Designing an antibody Fv against a DUF771 domain protein

The target is a DUF771 domain-containing protein from Sporolactobacillus, possibly just one domain of it.

Target sequence: MPDVQVIVDNQFLAQEVDKVIGQRLSDMGVGTYWTMQRLEYETGHKRDWIKDHILSDPALFREPRPIAKIVKGQWLFRAKGMSEHLDKLFDQL

Starting heavy-chain and light-chain variable domains: VH: EVQLQQSGAELVRAGSSVKMSCKASGYKSTTLFLNWVKQRPGQGLEWIGYINFDAEVAKYNEKFKGKTTLTVDKSSSTAYMQLRSLTSEDSAVYFCARLYITEYGSPMDYWGQGTTLTVSS VL: DIQMTQTTSSLSASLGDRVTISCRASQDIYNRLNWYQQKPDGTVKLLIYYANKLQSGVPSRFSGSGSGTDYSLTISNLEQEDIATYFCQQEYSLPYTFGGGTKLEIK

Predicted starting complex, target first:
Amino acid sequence: MPDVQVIVDNQFLAQEVDKVIGQRLSDMGVGTYWTMQRLEYETGHKRDWIKDHILSDPALFREPRPIAKIVKGQWLFRAKGMSEHLDKLFDQL
Amino acid sequence: EVQLQQSGAELVRAGSSVKMSCKASGYKSTTLFLNWVKQRPGQGLEWIGYINFDAEVAKYNEKFKGKTTLTVDKSSSTAYMQLRSLTSEDSAVYFCARLYITEYGSPMDYWGQGTTLTVSS
Amino acid sequence: DIQMTQTTSSLSASLGDRVTISCRASQDIYNRLNWYQQKPDGTVKLLIYYANKLQSGVPSRFSGSGSGTDYSLTISNLEQEDIATYFCQQEYSLPYTFGGGTKLEIK
Repeated sequence: MPDVQVIVDNQFLAQEVDKVIGQRLSDMGVGTYWTMQRLEYETGHKRDWIKDHILSDPALFREPRPIAKIVKGQWLFRAKGMSEHLDKLFDQL
Repeated sequence: EVQLQQSGAELVRAGSSVKMSCKASGYKSTTLFLNWVKQRPGQGLEWIGYINFDAEVAKYNEKFKGKTTLTVDKSSSTAYMQLRSLTSEDSAVYFCARLYITEYGSPMDYWGQGTTLTVSS
Repeated sequence: DIQMTQTTSSLSASLGDRVTISCRASQDIYNRLNWYQQKPDGTVKLLIYYANKLQSGVPSRFSGSGSGTDYSLTISNLEQEDIATYFCQQEYSLPYTFGGGTKLEIK
């Protein structure tokens, strides 16, 4: 699903397009973060499997915007980045 | 500033096990991945595996599965490597090294000073 | 496993020289190649990552080049402190693998 990113010299138009895209993705439950529980639901696997097959990949932790991190003892995942990662992982099955 | 301090040299008998440590300090808030690398004279460097501190999961070079176990103690920021069923082939210097995870990849940017293991027959 | 070959195990050069150390991969590794320096005291540091990107704090006389299967580290204006063994390493696929090393000595 190609997202429309409009990069124009007119910064105002770009900001407005980004707001609309961001709102639609948020309304669909995309563009925020997932918990470990949501990741278990999305993958159909339990925490140990997720640790072994997903969290072992350094690519999820790439600065400056890691897909995965721990905040106050809880795993959090960027929904969009994790979905893209899972899509790639599926292709390797 | 990142520092990796490894435990001291070990002299052990063949057939036994050894556990060595790598204590990390000065790293930023990102998840820490630590590699372990073996260096024998004349055989160069071999990657053993890495461990993710936060997830407490490891990936191993297939050659070292069954020989090694990587663990962490998150409270002390210390990684451990256990080698078992030691033989003379295990005599080497062992390094720990941090992955520096960037948009272009994950090189090993900081290395510990190394731990020398000598296995006597 | 991807084999990394450094054909030259040992090099001698004079202060001020330009030297080039070669590294060949057994398959395309898409610039996922790093260079490390190991000093005689055993300490190891990263010099170059992603084939040609200079690590912070490394002198600009070090540079990396290459693509595909063939990569090189170049040291210009050789200095005494450059006495070391140099290793290439691929990170394109697990297991990570290293070249056999090239020991650099000053005449």

The target site spans helical Lys51, Asp52, Leu55, Ser56, Pro58 and Phe61, loop residues Asp57, Arg62, Glu63 and Pro64, and strand residues Ile70 and Trp75. Numbering is sequential along each chain, without an antibody scheme. All structures and binding outcomes here are computed, and none comes from an assay. Each candidate is built on, and compared with, the incumbent, the best design so far.

1. What is the expected outcome of heavy-chain T31R+F33E+Y50N+S106E? Predicted binding is much diminished. Heavy-chain Thr31, Phe33 and Tyr50 cover target Phe61 and Pro58 in the incumbent, but the candidate cannot be placed reliably. Charged and polar replacements plausibly suit this nonpolar patch poorly.

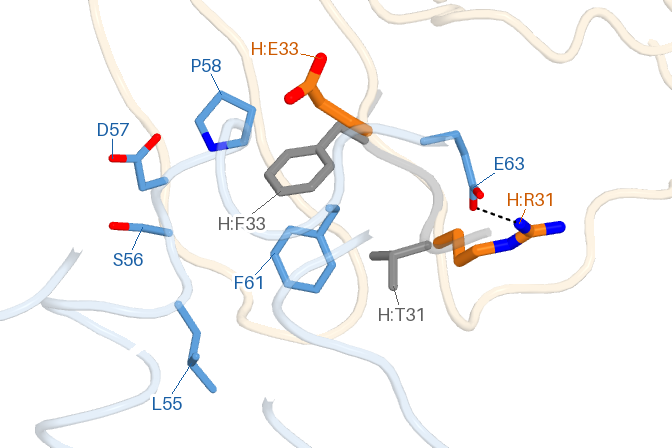
Heavy-chain F33E and T31R near target Pro58 and Phe61, with old side chains gray, new ones orange and target residues blue. The close-ups each come from a single predicted structure, whose polar contacts are dashed; only those that persist from model to model count as bonds in the text.

2. What happens to affinity when heavy-chain S106N is introduced? Predicted affinity rises. Both serine and asparagine only graze target Pro58 from CDR-H3, so the contacts leave the gain unexplained. This candidate becomes the incumbent.

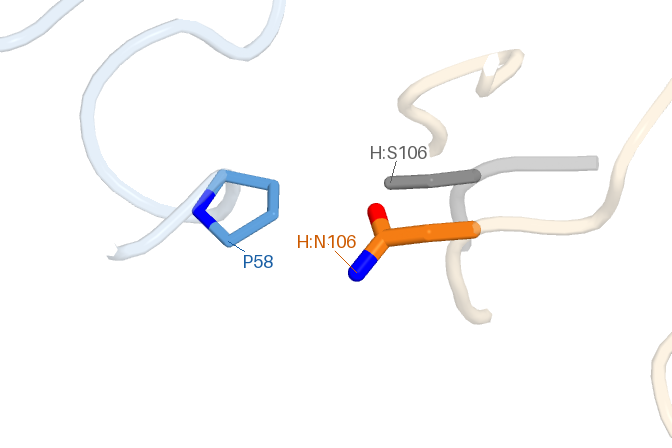
Heavy-chain S106N beside target Pro58.

3. Does heavy-chain T30M+Y50W+A55I strengthen, weaken or preserve binding? It weakens it greatly, by this estimate. Heavy-chain Trp50 still meets target Pro58 but lacks tyrosine's hydrogen bond to the Ser56 backbone. Heavy-chain Ile55 touches more of the target than alanine, yet hydrogen bonds from heavy-chain positions 55 and 52 to target Lys51 and Leu55 disappear. Extra bulk may unseat CDR-H2.

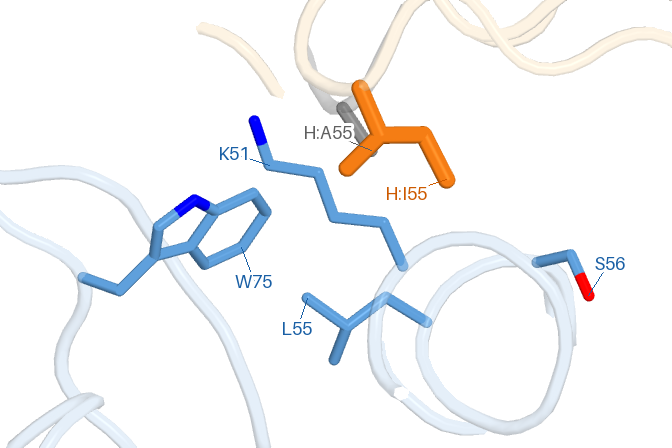
Heavy-chain A55I among target Lys51, Leu55, Ser56 and Trp75.

4. Is heavy-chain T102N a gain, a loss or neutral for binding? Neutral, as modelled. Either residue only brushes the target around Arg62. Heavy-chain Ile101 gains a backbone hydrogen bond with target Glu63 while heavy-chain Thr30 loses contact with it, perhaps an even trade. The incumbent stays.

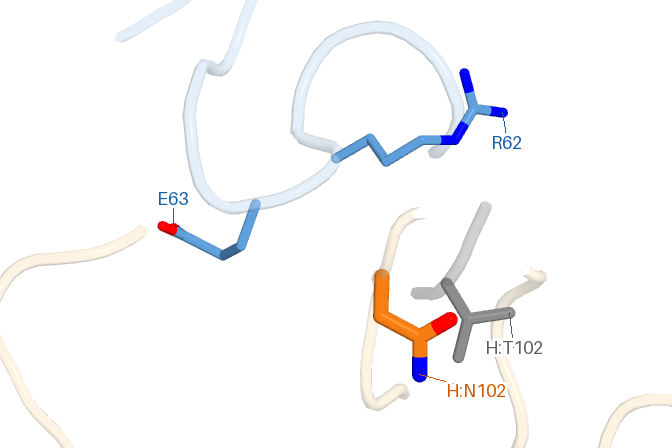
Heavy-chain T102N near target Arg62 and Glu63.

5. Is heavy-chain I101W harmful or helpful to the complex? It is predicted to be very harmful. The isoleucine in CDR-H3 nestles against target Pro58, Phe61 and Arg62, whereas tryptophan yields no dependable binding arrangement. Its broad ring is probably too large for that space.

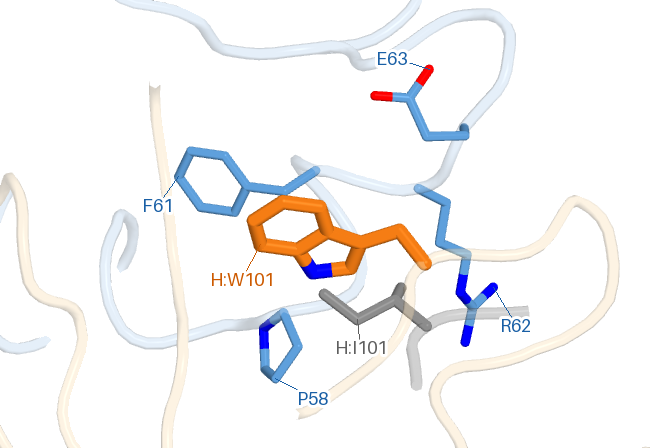
Heavy-chain I101W with target Pro58, Phe61, Arg62 and Glu63.

6. Does heavy-chain T31V+F53M+T102N+E103R bind more tightly or more loosely than the incumbent? More tightly, the prediction says. In CDR-H1, valine replaces threonine's hydroxyl with a methyl, keeping target Phe61 and adding Trp75, a sensible match for aromatic neighbors. Heavy-chain Asn102 makes a backbone hydrogen bond to target Arg62, while Met53 stays off the target and Arg103 only skims it. No substitution can claim the gain alone, and all are carried forward.

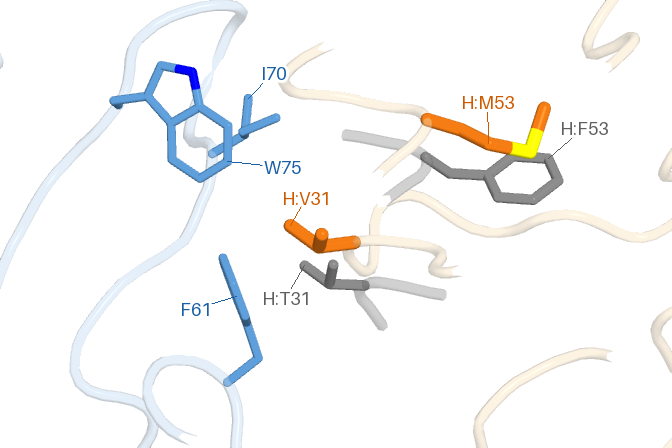
Heavy-chain T31V and F53M with target Phe61, Ile70 and Trp75.

7. What should we expect from heavy-chain L34M? Modelled binding is about the same. Neither side chain at this CDR-H1 position makes lasting contact with the target, and the incumbent keeps its leucine.

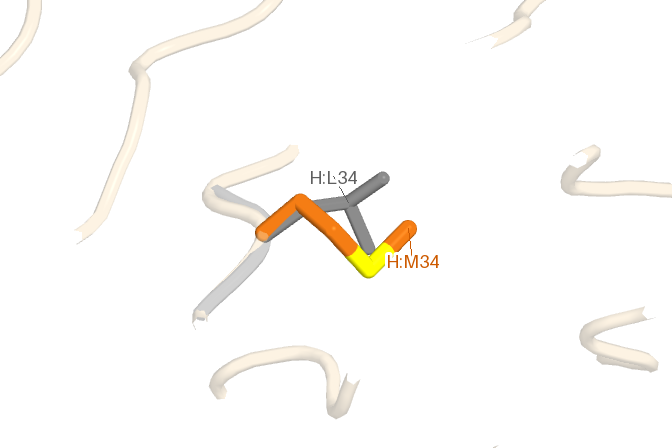
Heavy-chain L34M, with no target residue close enough to draw.

8. How does affinity respond to heavy-chain Y100W+P107A with light-chain N31K? Computed affinity rises. Heavy-chain Trp100 hydrogen-bonds to target Glu63, which tyrosine does not steadily reach, and heavy-chain Ile101 gains a backbone bond to the same residue. The indole NH is a suitable donor for a carboxylate, though the other substitutions could help indirectly despite lying off the interface. This candidate becomes the incumbent.

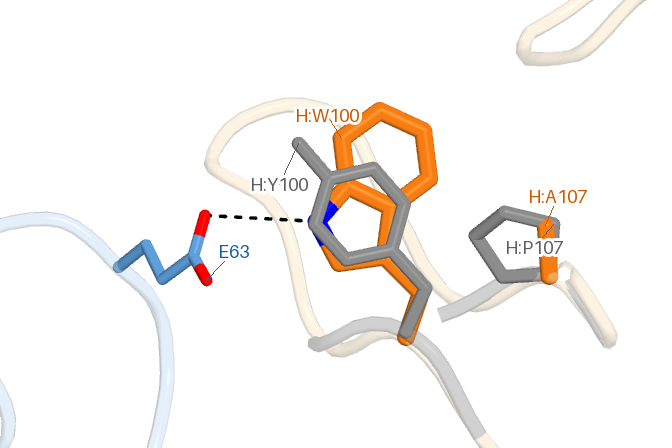
Heavy-chain Y100W and P107A with target Glu63.

9. Would heavy-chain N52Q+A55S+E56I+V57I strengthen, weaken or preserve binding? By this estimate, it weakens it sharply. The longer heavy-chain Gln52 loses asparagine's hydrogen bond to the target Leu55 backbone. Heavy-chain Ser55 keeps target Trp75 but gives up Lys51 and Leu55, and heavy-chain Val31 loses Ile70 and Trp75. CDR-H2 seems to depend on a precise fit.

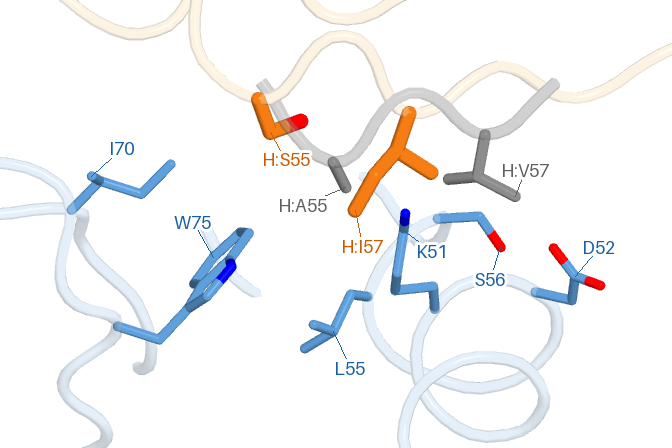
Heavy-chain V57I and A55S near target Lys51, Leu55, Ser56 and Trp75.

10. Does heavy-chain I101F count as a gain, a loss or neutral? A large predicted loss. Phenylalanine keeps target Pro58, Arg62 and the backbone bond with Glu63, but loses Phe61. A hydrogen bond that heavy-chain Asn106 makes to target Arg62 in the incumbent also goes. As with tryptophan, a flat ring seems a poor substitute for compact, branched isoleucine.

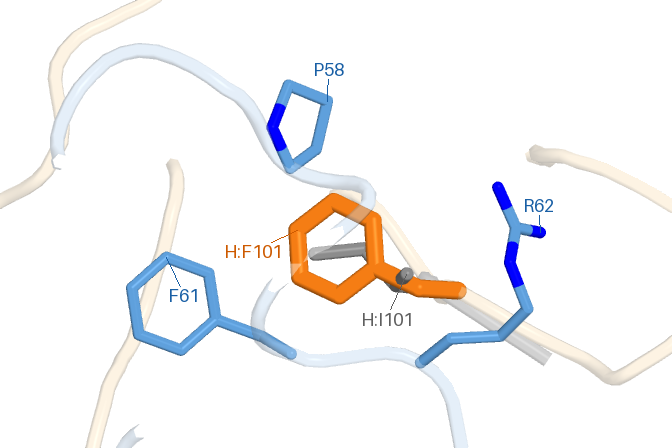
Heavy-chain I101F against target Pro58, Phe61 and Arg62.

11. Does heavy-chain A55Y help or harm the complex? It does severe harm in the model. Tyrosine reaches target Phe61 and hydrogen-bonds to the Leu55 backbone, but alanine's backbone bond to Lys51 is lost. Heavy-chain Val31 also parts from target Ile70 and Trp75, and heavy-chain Phe33 from Ser56. The ring apparently gains contacts by displacing its neighbors.

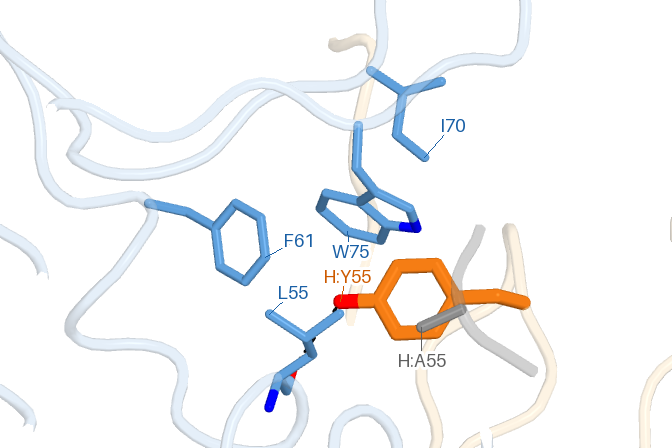
Heavy-chain A55Y among target Leu55, Phe61, Ile70 and Trp75.

12. Is binding tighter or looser with heavy-chain F33S+E56Q+R103K+N106R? Far looser, according to the prediction, and the complex has no well-defined arrangement. The candidate removes the heavy-chain Phe33 ring from target Ser56, Pro58 and Phe61, and swaps a hydrogen-bond partner of target Arg62 for another positive charge. Either could be costly.

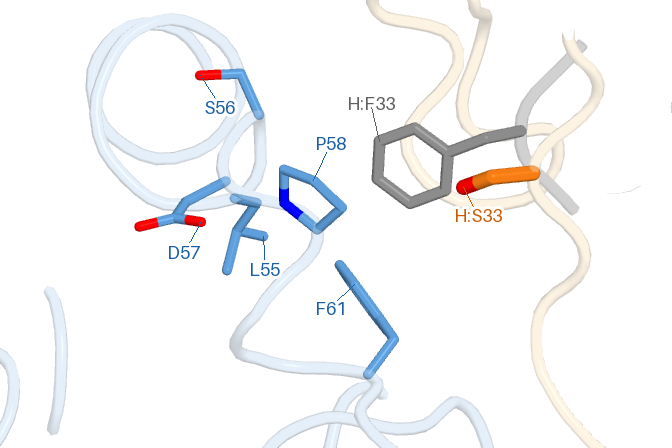
Heavy-chain F33S near target Ser56, Pro58 and Phe61.

13. What is the likely result of heavy-chain N52G+A55N+G105R+N106K? Predicted binding drops greatly, with no trustworthy placement on the target. Every substituted residue makes a hydrogen bond in the incumbent: heavy-chain Asn52 and Ala55 to target Leu55 and Lys51, and heavy-chain Gly105 and Asn106 to Arg62. The new positive charges may also repel that arginine.

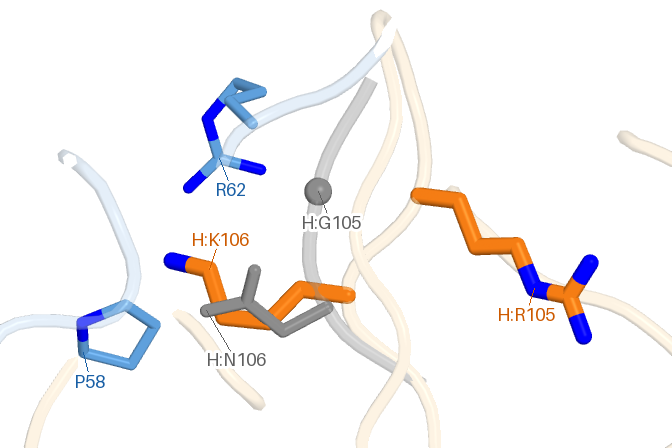
Heavy-chain N106K and G105R near target Pro58 and Arg62, with the candidate laid onto the incumbent's pose.

14. What happens to affinity with heavy-chain F33L+Y50F+R103H+G105P? Predicted affinity falls steeply, and the binding geometry becomes uncertain. Heavy-chain Leu33 offers no ring to target Pro58 and Phe61, and Phe50 has no hydroxyl for target Ser56. Proline at heavy-chain position 105 constrains a backbone that otherwise bonds to target Arg62. Their separate effects are unknown.

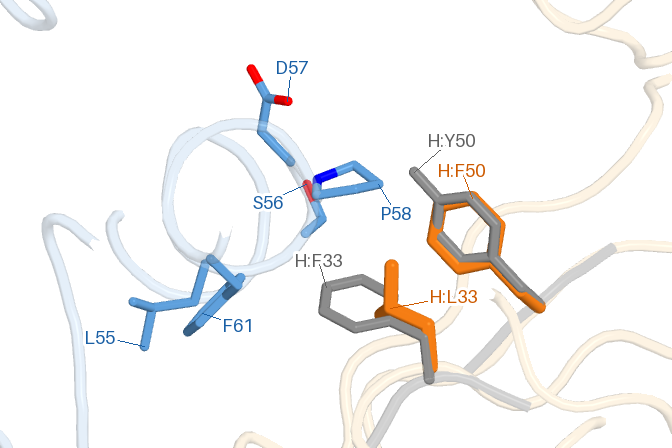
Heavy-chain F33L and Y50F near target Ser56, Pro58 and Phe61, with the candidate laid onto the incumbent's pose.

15. Is binding strengthened, weakened or preserved by heavy-chain Y50N+W100Y+I101R+N106D? Greatly weakened, by this estimate. Heavy-chain Asp106 forms a salt bridge with target Arg62, and heavy-chain Arg101 bonds to the Phe61 backbone. However, heavy-chain positions 50 and 100 lose their hydrogen bonds to target Ser56 and Glu63, and positions 102 and 105 lose theirs to Arg62. The new bonds apparently cannot compensate.

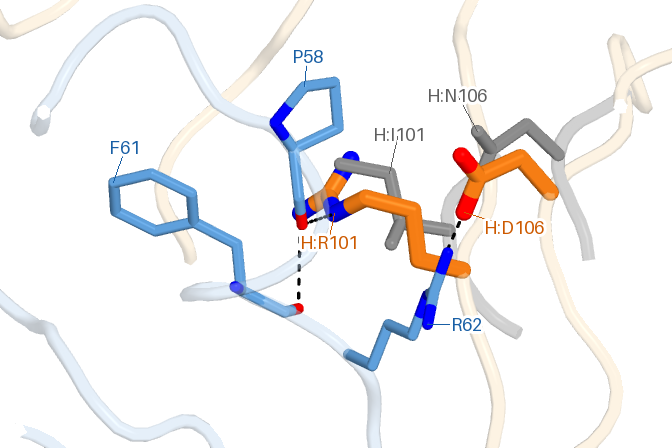
Heavy-chain I101R and N106D with target Pro58, Phe61 and Arg62.

16. Is heavy-chain R103M a gain, a loss or neutral? Neutral, by computation. Arginine only skims target Arg62, Glu63 and Pro64, and methionine skims the first two, so the charge seems dispensable. The incumbent stays.

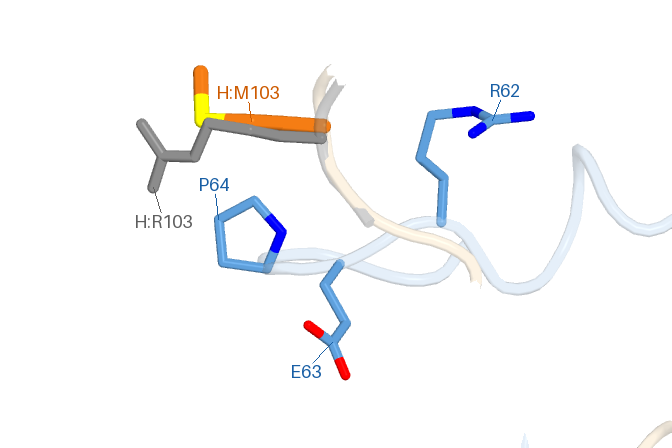
Heavy-chain R103M beside target Arg62, Glu63 and Pro64.

17. Is heavy-chain Y50H+A55Y+W100T+N102Y helpful or harmful? It is expected to be very harmful, and no convincing complex emerges. The candidate replaces residues that hydrogen-bond to target Ser56, Lys51, Glu63 and Arg62. A55Y is already unfavorable alone and may account for much of the loss.

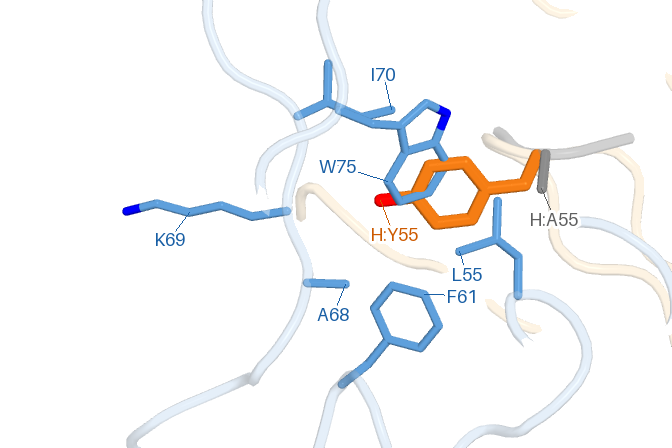
Heavy-chain A55Y near target Leu55, Phe61, Ile70 and Trp75, with the candidate laid onto the incumbent's pose.

18. Does heavy-chain R103E bind more tightly or more loosely than the incumbent? Neither; it is predicted to bind about as well. Glutamate, the starting residue, touches target Arg62 and Glu63 only lightly, much as arginine does. This suggests that candidate 6 owes little to E103R. The incumbent stays.

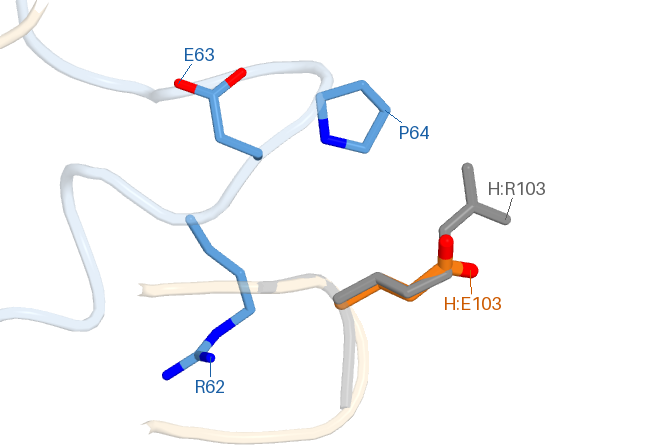
Heavy-chain R103E beside target Arg62, Glu63 and Pro64.

The best design overall is candidate 8, carrying heavy-chain T31V+F53M+Y100W+T102N+E103R+S106N+P107A and light-chain N31K. It is predicted to bind far better than the start, with a confidently modelled interface.

Final sequences: VH: EVQLQQSGAELVRAGSSVKMSCKASGYKSTVLFLNWVKQRPGQGLEWIGYINMDAEVAKYNEKFKGKTTLTVDKSSSTAYMQLRSLTSEDSAVYFCARLWINRYGNAMDYWGQGTTLTVSS VL: DIQMTQTTSSLSASLGDRVTISCRASQDIYKRLNWYQQKPDGTVKLLIYYANKLQSGVPSRFSGSGSGTDYSLTISNLEQEDIATYFCQQEYSLPYTFGGGTKLEIK

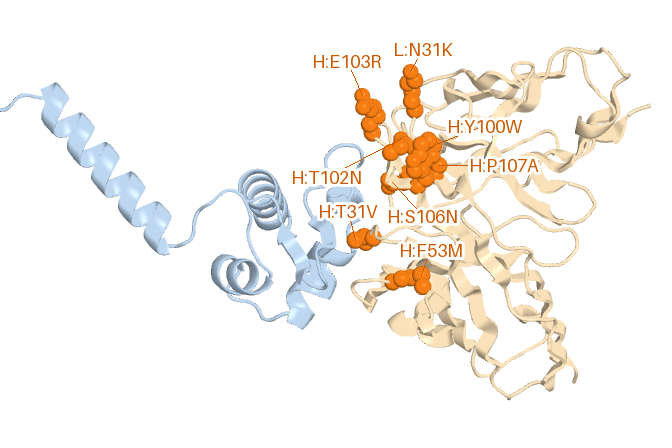
The whole final complex, with the target pale blue, the binder pale orange and side chains that differ from the start as orange spheres.

For this target, the predictions favor a heavy-chain interface with closely fitted nonpolar side chains. Heavy-chain Ile101 and aromatic Phe33 cover target Pro58 and Phe61, while small Val31 and Ala55 meet Trp75. Around them the predictions favor neutral hydrogen-bonding groups: heavy-chain Tyr50 and Asn52 for the target backbone at Ser56 and Leu55, Trp100 for Glu63, and Asn106 with the backbones of Asn102 and Gly105 for Arg62. Most of these preferences are inferred from combined substitutions. Heavy-chain position 103 tolerates positive, negative or nonpolar side chains, and position 34 accepts methionine.

The clearest things to avoid are aromatic rings at heavy-chain positions 101 and 55, which give large predicted losses on their own. Every candidate that replaces heavy-chain Phe33, Tyr50 or Asn52, or puts a charge at position 106, also fares far worse, though always alongside other substitutions. New contacts that disturb the existing fit are best avoided.